# Reshaping a minibinder against a YCII-related protein

The target, a YCII-related domain-containing protein from Lactococcus allomyrinae: MLRFCFEQDWSGLSAPDSIFERKTMITILLYTIGENVTREQIMSVFPRHKAWVDQFVDEQKIMGIGTFADPLKDGAMGLFPNMELAEEFVARDPFVKEGIVTKVKLKEWAGQFFTSIVR

The starting 68-residue minibinder: MKEKAIKVLEEVFEKYGEPTTFLNYLKDFILKNEGITPEKVLAEFLQFANFYSKEMVREVERKLRELG

Modelled complex:
């Protein structure tokens, strides 16, 4: 596509209506780390998990990922455009397959992101 | 720059007595990334920041920013 800044239509650009329709529903993935899993076990599996994450990032299938402040207690979270992509991610995630993550919850979130940030 | 970033990470991990599994991952990440910057190194480290003390994380952040 010749342009990657976006302008209004007389702004002069015409596109199929479907590309201007945006959904605000996303899927939140919540991981719980196994009770006896150590930081070192997590770090040893991490390279394989990172490769899986990178594939999703490269394919634009994931919106965000991170750990909570106390990950051994509270786990981690991922953000996906829809339930199908979140399920695909979980199905082949090395953290799940190799027993680092022992509980998975998927929740649909009707959310709003703001652009003004202090600090 | 790669050598300086690796040195920073090695010194801080040693100072705080942390095991080296993640350090070795970070060193490999740095060496394999031809366009690496201190900012990209910091972003990679911060993915697991919550597994380390706040003091250690702030020191890594500060020292890597001093390279940029």
């Amino acid at each position: 596509m010749l342009r990657f800044c976006f302008e209004q239509d007389w702004s002069g650009l015409s596109a199929p209506d479907s590309i201007f329709e945006r959904k605000t529903m996303i899927t939140i993935l919540l991981y719980t780390i196994g009770e006896n899993v150590t930081r070192e076990q997590i770090m040893s599996v991490f390279p394989r998990h990172k490769a899986w994450v990178d594939q999703f990032v490269d394919e634009q299938k994931i919106m965000g990922i991170g750990t909570f402040a106390d990950p051994l207690k509270d786990g981690a979270m991922g953000l996906f455009p829809n339930m199908e992509l979140a399920e695909e991610f979980v199905a082949r995630d090395p953290f799940v397959k190799e027993g680092i993550v022992t509980k998975v919850k998927l929740k649909e979130w009707a959310g709003q992101f703001f652009t003004s940030i202090v600090r | 720059m790669k050598e300086k970033a690796i040195k920073v990470l090695e010194e801080v991990f040693e100072k705080y007595g942390e095991p080296t599994t993640f350090l070795n991952y970070l060193k490999d990440f740095i060496l394999k990334n031809e366009g690496i910057t201190p900012e990209k190194v910091l972003a990679e480290f911060l993915q697991f920041a919550n597994f380390y003390s706040k003091e250690m994380v702030r020191e890594v952040e500060r020292k890597l920013r001093e390279l940029g």

The site centers on a target helix that presents nonpolar Ile42, Met43, Phe46 and Pro47 among charged Arg39, Glu40 and Lys50. Beside it, the target's Thr67 to Leu72 stretch runs from a strand through a loop into another helix. The binder meets this surface mainly with its second and third helices.

All structures and outcomes here come from computational prediction, with nothing measured. Each step alters the template, meaning the best design so far, beginning with the starting sequence.

## The Thr67 edge and the Met43 face

Step 1 changes the binder's Asn50 to His. In helix 3, this asparagine hydrogen-bonds to the target's Thr67 and to the backbone of Thr67 and Phe68, while resting against Ala69 and Pro71. Computed binding goes down, and no reliable complex emerges. A larger ring probably cannot reproduce the amide's bonding geometry.

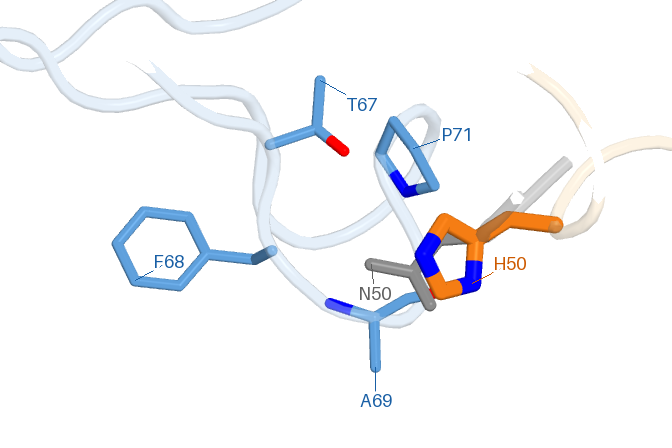
Asn50 to His near the target's Thr67, Phe68, Ala69 and Pro71, with the old side chain gray, the new one orange and target residues blue. Each close-up shows one of several predicted models, with close polar atoms joined by dashes; only those that persist from model to model count as bonds in the text.

Step 2 combines Phe22 to Val, Asn50 to Met and Phe51 to Val. Phe22, in helix 2, lies on the target's Met43 and Phe46. Phe51, in helix 3, nestles among the target's Arg39, Ile42, Met43, Pro71 and Leu72, with a backbone hydrogen bond to Arg39. The variant underperforms in silico, and its placement is uncertain. Two rings and an amide vanish together, so their costs cannot be separated.

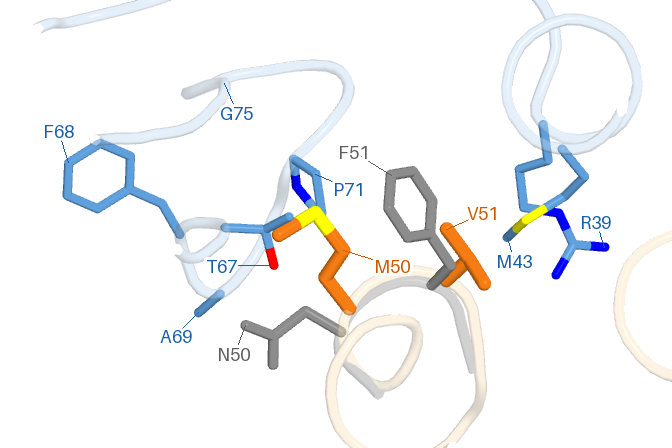
Phe51 to Val and Asn50 to Met, overlaid on the template's pose, near the target's Arg39, Met43, Thr67 and Pro71.

Step 3 turns Glu14 to Lys at a helix 1 position with no stable target contact. Computed binding holds level, and the template stays. Lysine makes no lasting contact either, which likely explains why the charge reversal passes unnoticed, although the binder's Thr21 now touches the target's Ser44.

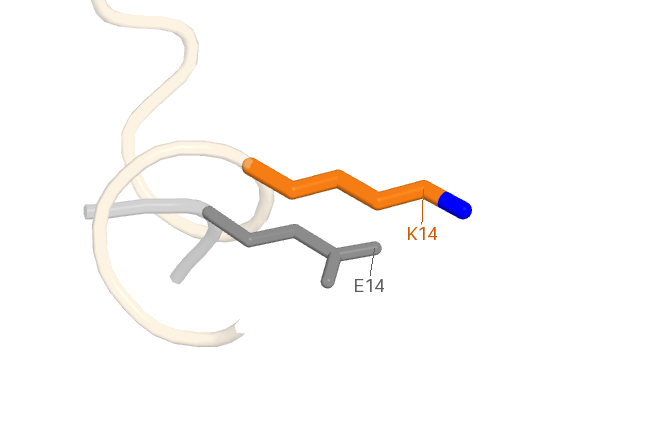
Glu14 to Lys, with no target residue near enough to show.

Step 4 takes Phe22 to Gln, replacing the ring that covers the target's Met43 and Phe46. Down goes computed binding, with no dependable docking. A polar amide is presumably a poor cover for these greasy side chains.

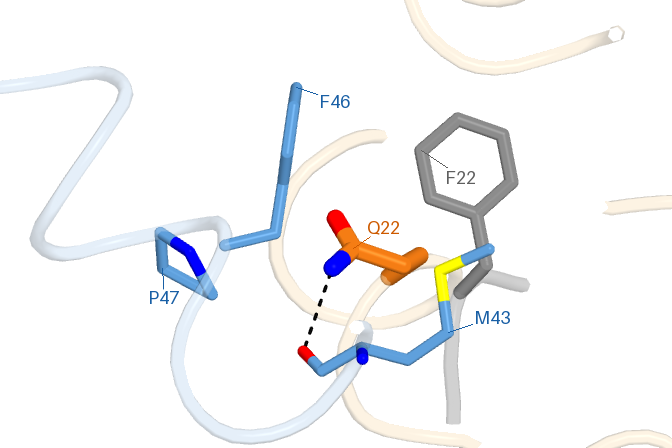
Phe22 to Gln beside the target's Met43, Phe46 and Pro47.

Step 5 brings Thr21 to Pro, Asn24 to Asp and Asn50 to Gly. In helix 2, Thr21 hydrogen-bonds to the target's Glu40 and touches Met43, while Asn24 has no regular partner. Asn50 holds the Thr67 edge. This combination underperforms in silico and cannot be placed with confidence. Losing the hydrogen-bonding side chains at 21 and 50 may be responsible, but neither loss is isolated.

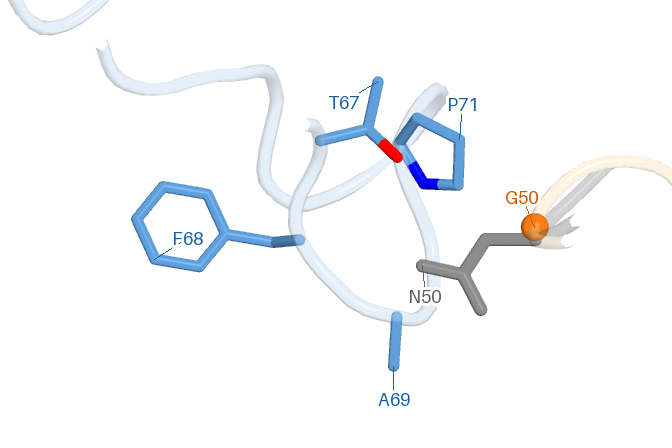
Asn50 to Gly near the target's Thr67, Phe68, Ala69 and Pro71.

Step 6 changes only Thr21 to Ser, at that same contact with the target's Glu40 and Met43. Computed binding is essentially unchanged, so the substitution is not kept. Serine preserves both interactions, suggesting that threonine's methyl is dispensable. Meanwhile, the binder's Phe51 trades the target's Leu72 for Ile33 and Thr67.

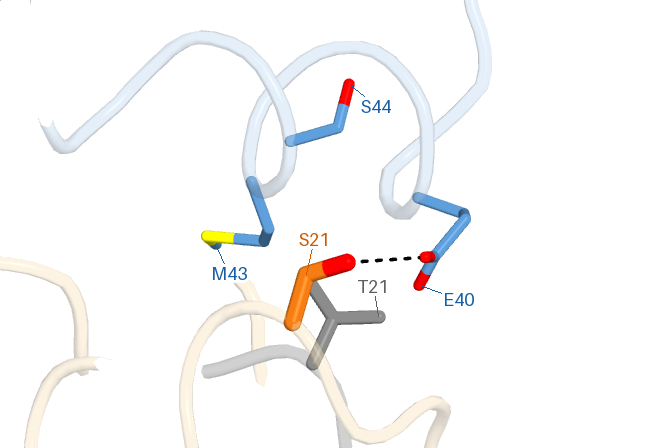
Thr21 to Ser beside the target's Glu40, Met43 and Ser44.

## The Ile42 pocket and its surroundings

Step 7 makes Phe51 to Gln, exchanging the ring held between the target's Arg39 helix and Pro71. The design underperforms in silico, without a trustworthy binding mode. Glutamine could still offer the backbone hydrogen bond, so lost nonpolar packing is the likelier cause.

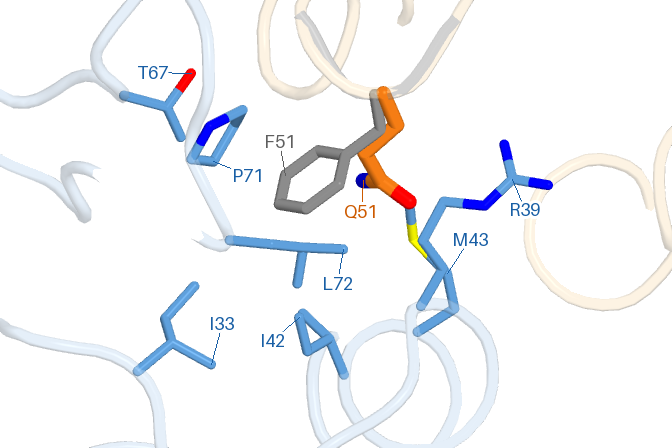
Phe51 to Gln, overlaid on the template's pose, among the target's Arg39, Ile42, Met43, Pro71 and Leu72.

Step 8 joins Glu18 to Gln, Phe48 to Tyr and Phe51 to Asp. Glu18, in a binder loop, forms a salt bridge with the target's Arg39. Phe48, in helix 3, leans on the target's Ile42, Met43 and Phe46, next to the pocket Phe51 fills. Computed binding falls, and the complex becomes uncertain. Burying aspartate is plausibly costly, though the other substitutions may contribute.

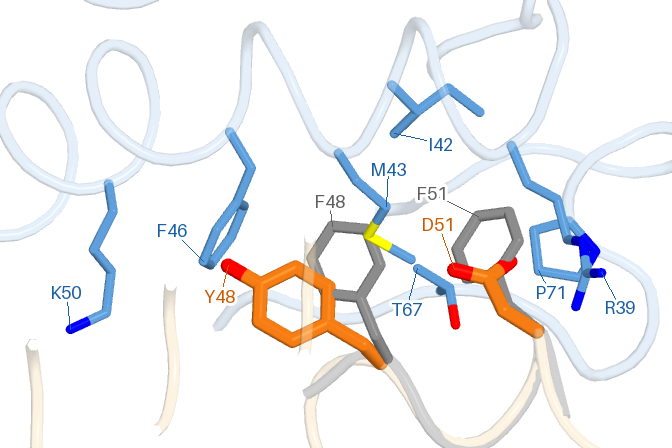
Phe51 to Asp and Phe48 to Tyr, overlaid on the template's pose, near the target's Arg39, Ile42, Met43 and Phe46.

Step 9 changes Val12 to Ile in helix 1, where valine does not engage the target. The variant ties with the template in silico and is set aside. Isoleucine also stays off the interface, so its extra carbon probably matters little.

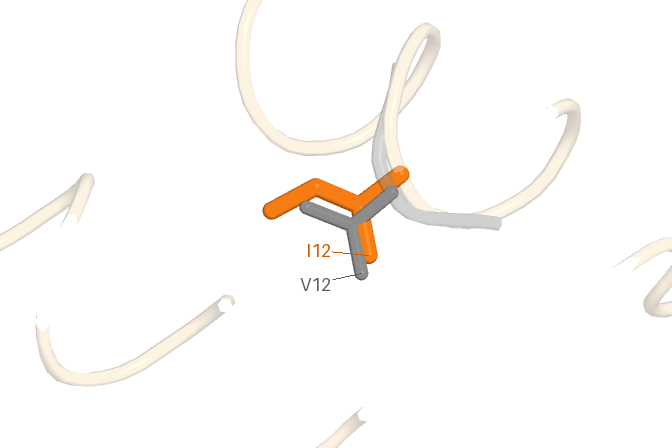
Val12 to Ile, with no target residue within drawing range.

Step 10 groups Glu18 to Lys, Phe22 to Leu and Asn50 to Phe, at the contacts with the target's Arg39, Met43–Phe46 patch and Thr67 edge, respectively. Computed binding goes down, leaving no credible arrangement. Lysine could repel Arg39, leucine offers less surface, and phenylalanine lacks the amide; any of these might account for it.

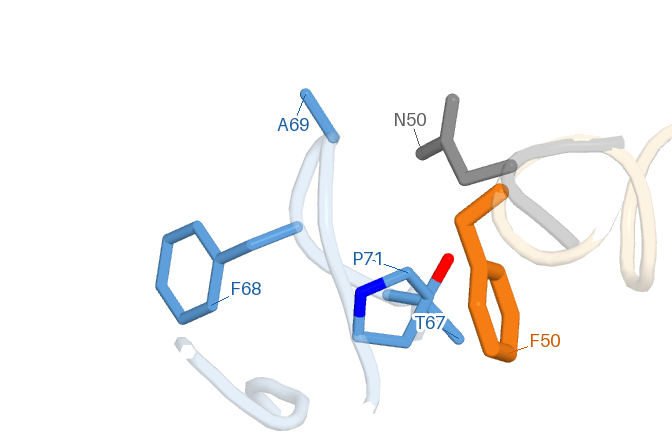
Asn50 to Phe, overlaid on the template's pose, near the target's Thr67, Phe68, Ala69 and Pro71.

Step 11 introduces Glu18 to Leu, Thr21 to Ala and Phe51 to Tyr. The original residues pair with the target's Arg39, bond to its Glu40 and fill its Ile42 pocket. In silico, the trio underperforms, and docking is unresolved. Two polar interactions become impossible as a hydroxyl is added to the pocket residue, so tyrosine alone cannot be judged.

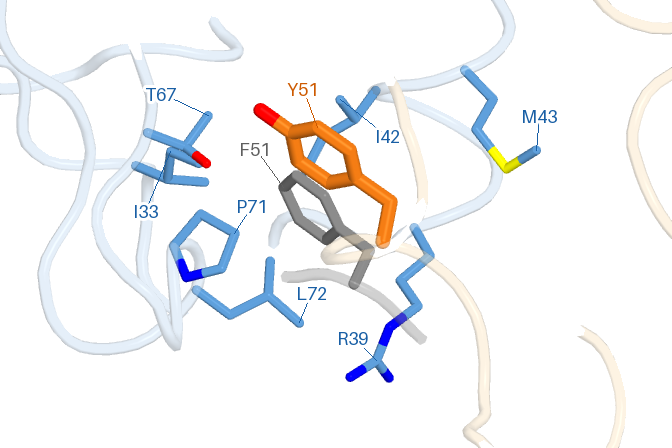
Phe51 to Tyr among the target's Ile33, Arg39, Ile42, Met43 and Pro71.

Step 12 tests Asn50 to Leu alone, at the hydrogen bonds to the target's Thr67 and Phe68. Computed binding drops, with no convincing complex. Leucine is close to asparagine in shape but cannot hydrogen-bond through its side chain. Together with histidine's result, this suggests the edge needs a compact, well-aimed amide.

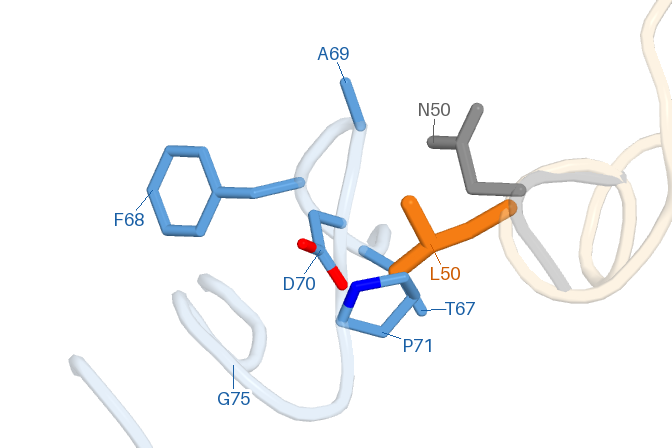
Asn50 to Leu, overlaid on the template's pose, along the target's Thr67 to Pro71 stretch.

## The Phe46 patch and the Glu40 rim

Step 13 converts Phe48 to Thr, where the ring meets the target's Ile42, Met43 and Phe46. Computed binding barely moves, and the template stands. Threonine keeps Met43 and Phe46 but loses Ile42, so a ring seems unnecessary here. Elsewhere, the binder's Thr21 reaches the target's Ser44, Phe51 swaps Leu72 for Thr67, and Asn50 loses its bond to the Thr67 backbone.

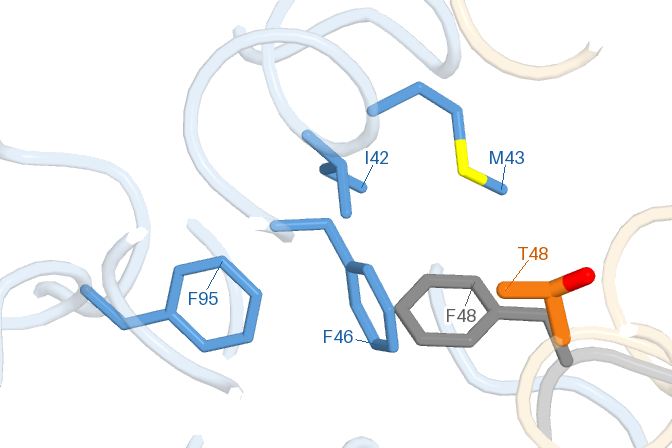
Phe48 to Thr near the target's Ile42, Met43, Phe46 and Phe95.

Step 14 tries Phe48 to Met on that same nonpolar patch. The variant outperforms the template in silico by a wide margin and replaces it. Methionine touches the target's Met43 and Phe46 but not Ile42. The binder's Thr21 gains the target's Ser44, Phe51 gains Ile33, and Tyr52 gains Arg39, while Asn50 loses its Thr67 backbone bond.

A flexible nonpolar chain may let the helices settle better than a rigid ring does, while filling more space than threonine. The contacts alone do not explain so large a gain, since several of these shifts also appear in steps with no benefit.

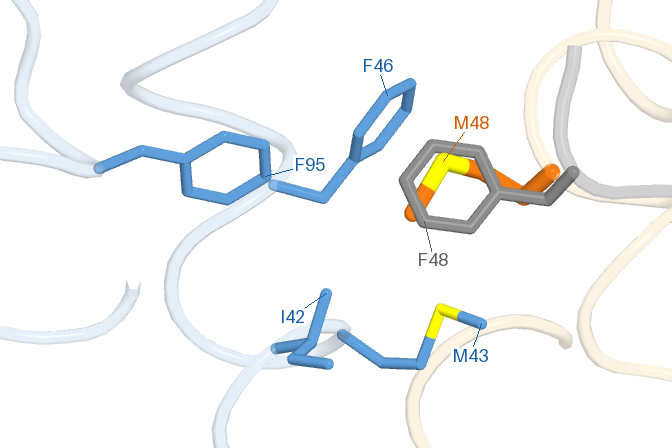
Phe48 to Met near the target's Ile42, Met43, Phe46 and Phe95.

Step 15 applies Val12 to Ile, Thr21 to Ser and Gly68 to Asp to the Met48 template. Only Thr21 regularly meets the target, at Glu40, Met43 and Ser44; Gly68 ends the binder chain. Computed binding stays about the same, and none is adopted. Serine retains threonine's contacts and the other positions remain unengaged, which fits the result. The binder's Tyr52 lets go of the target's Arg39 at no apparent cost.

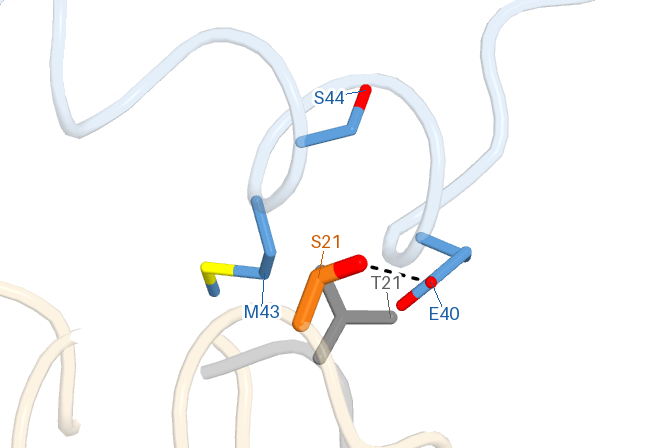
Thr21 to Ser by the target's Glu40, Met43 and Ser44.

Step 16 combines Met48 to Val, Phe51 to Gln and Tyr52 to Trp. Met48 covers the target's Met43 and Phe46, Phe51 fills the pocket, and Tyr52, in the following loop, lies against the target's Arg39 and Met43. Computed binding goes down sharply, and no firm placement remains. Gln51 is a suspect, given step 7, but the individual effects are unknown.

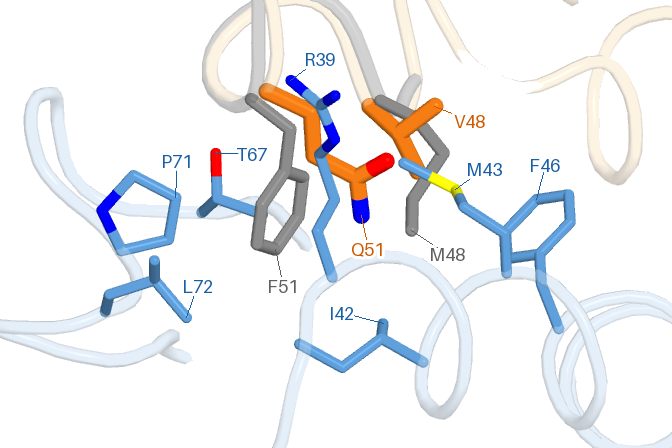
Phe51 to Gln and Met48 to Val, overlaid on the template's pose, near the target's Ile42, Met43, Phe46 and Pro71.

Step 17 changes Met48 to Tyr, against the target's Met43 and Phe46. It underperforms badly in silico, with the docking in doubt. Phenylalanine was accommodated here, so tyrosine's hydroxyl may crowd the patch or become buried without a partner.

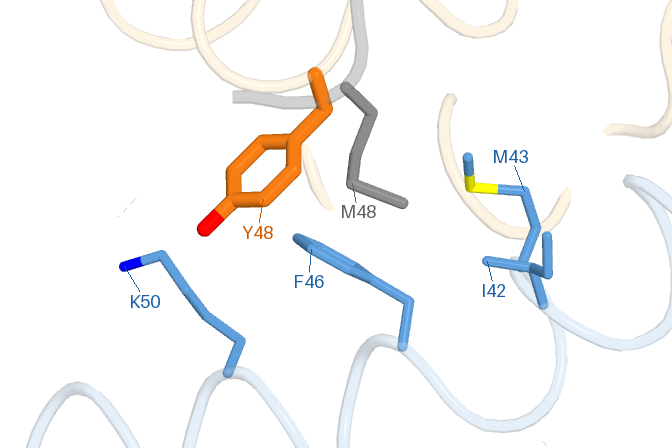
Met48 to Tyr near the target's Ile42, Met43, Phe46 and Lys50.

Step 18 makes Pro19 to Lys, Thr21 to Ser and Ala49 to Gly. Pro19, in the loop before helix 2, touches the target's Glu40, to which Thr21 hydrogen-bonds. Ala49, in helix 3, has no consistent target contact. Computed binding goes up, and all three substitutions enter the template.

Lys19 rests against the target's Glu40, Ser21 keeps threonine's contacts, Gly49 stays unengaged, and Phe51 adds the target's Thr67. Lysine's charge may suit the acidic rim, although no salt bridge appears. Serine's earlier neutrality points toward positions 19 or 49, but neither is tested alone.

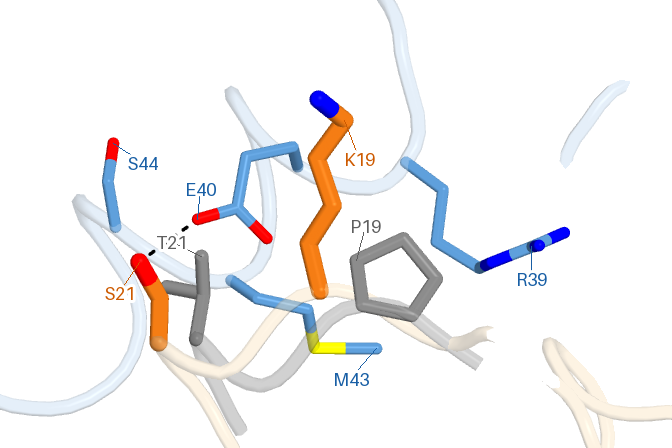
Thr21 to Ser and Pro19 to Lys near the target's Arg39, Glu40, Met43 and Ser44.

## What this target wants

The best design carries Lys19, Ser21, Met48 and Gly49, and far outperforms the start in silico, with a confidently predicted interface.

Its sequence: MKEKAIKVLEEVFEKYGEKTSFLNYLKDFILKNEGITPEKVLAEFLQMGNFYSKEMVREVERKLRELG

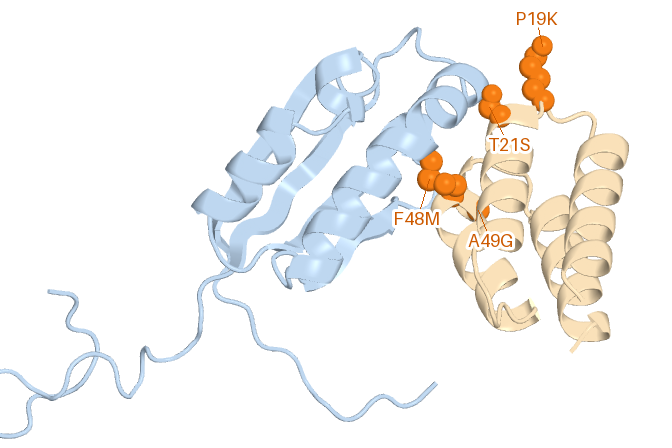
The whole final complex, with the target pale blue, the binder pale orange and side chains that differ from the start as orange spheres.

The predictions favor nonpolar cover for the target's Ile42, Met43 and Phe46: phenylalanine at binder positions 22 and 51, and flexible methionine at 48, the clearest single gain. At the edges, they favor Asn50 facing the target's Thr67 and Phe68, and accept serine or threonine at 21 for the bond to Glu40. Lys19 and Gly49 are supported only as part of a combination.

The modelled interface also retains the binder's Glu18 and Glu44 salt bridges to the target's Arg39 and Lys50, Tyr25 on the target's Phe46 and Pro47, and Tyr52 on its Arg39 and Met43, though none is probed individually.

The predictions argue against glutamine at 22 or 51, tyrosine at 48, and histidine or leucine at 50. The substitutions tried in helix 1, away from the target, bring no computed benefit.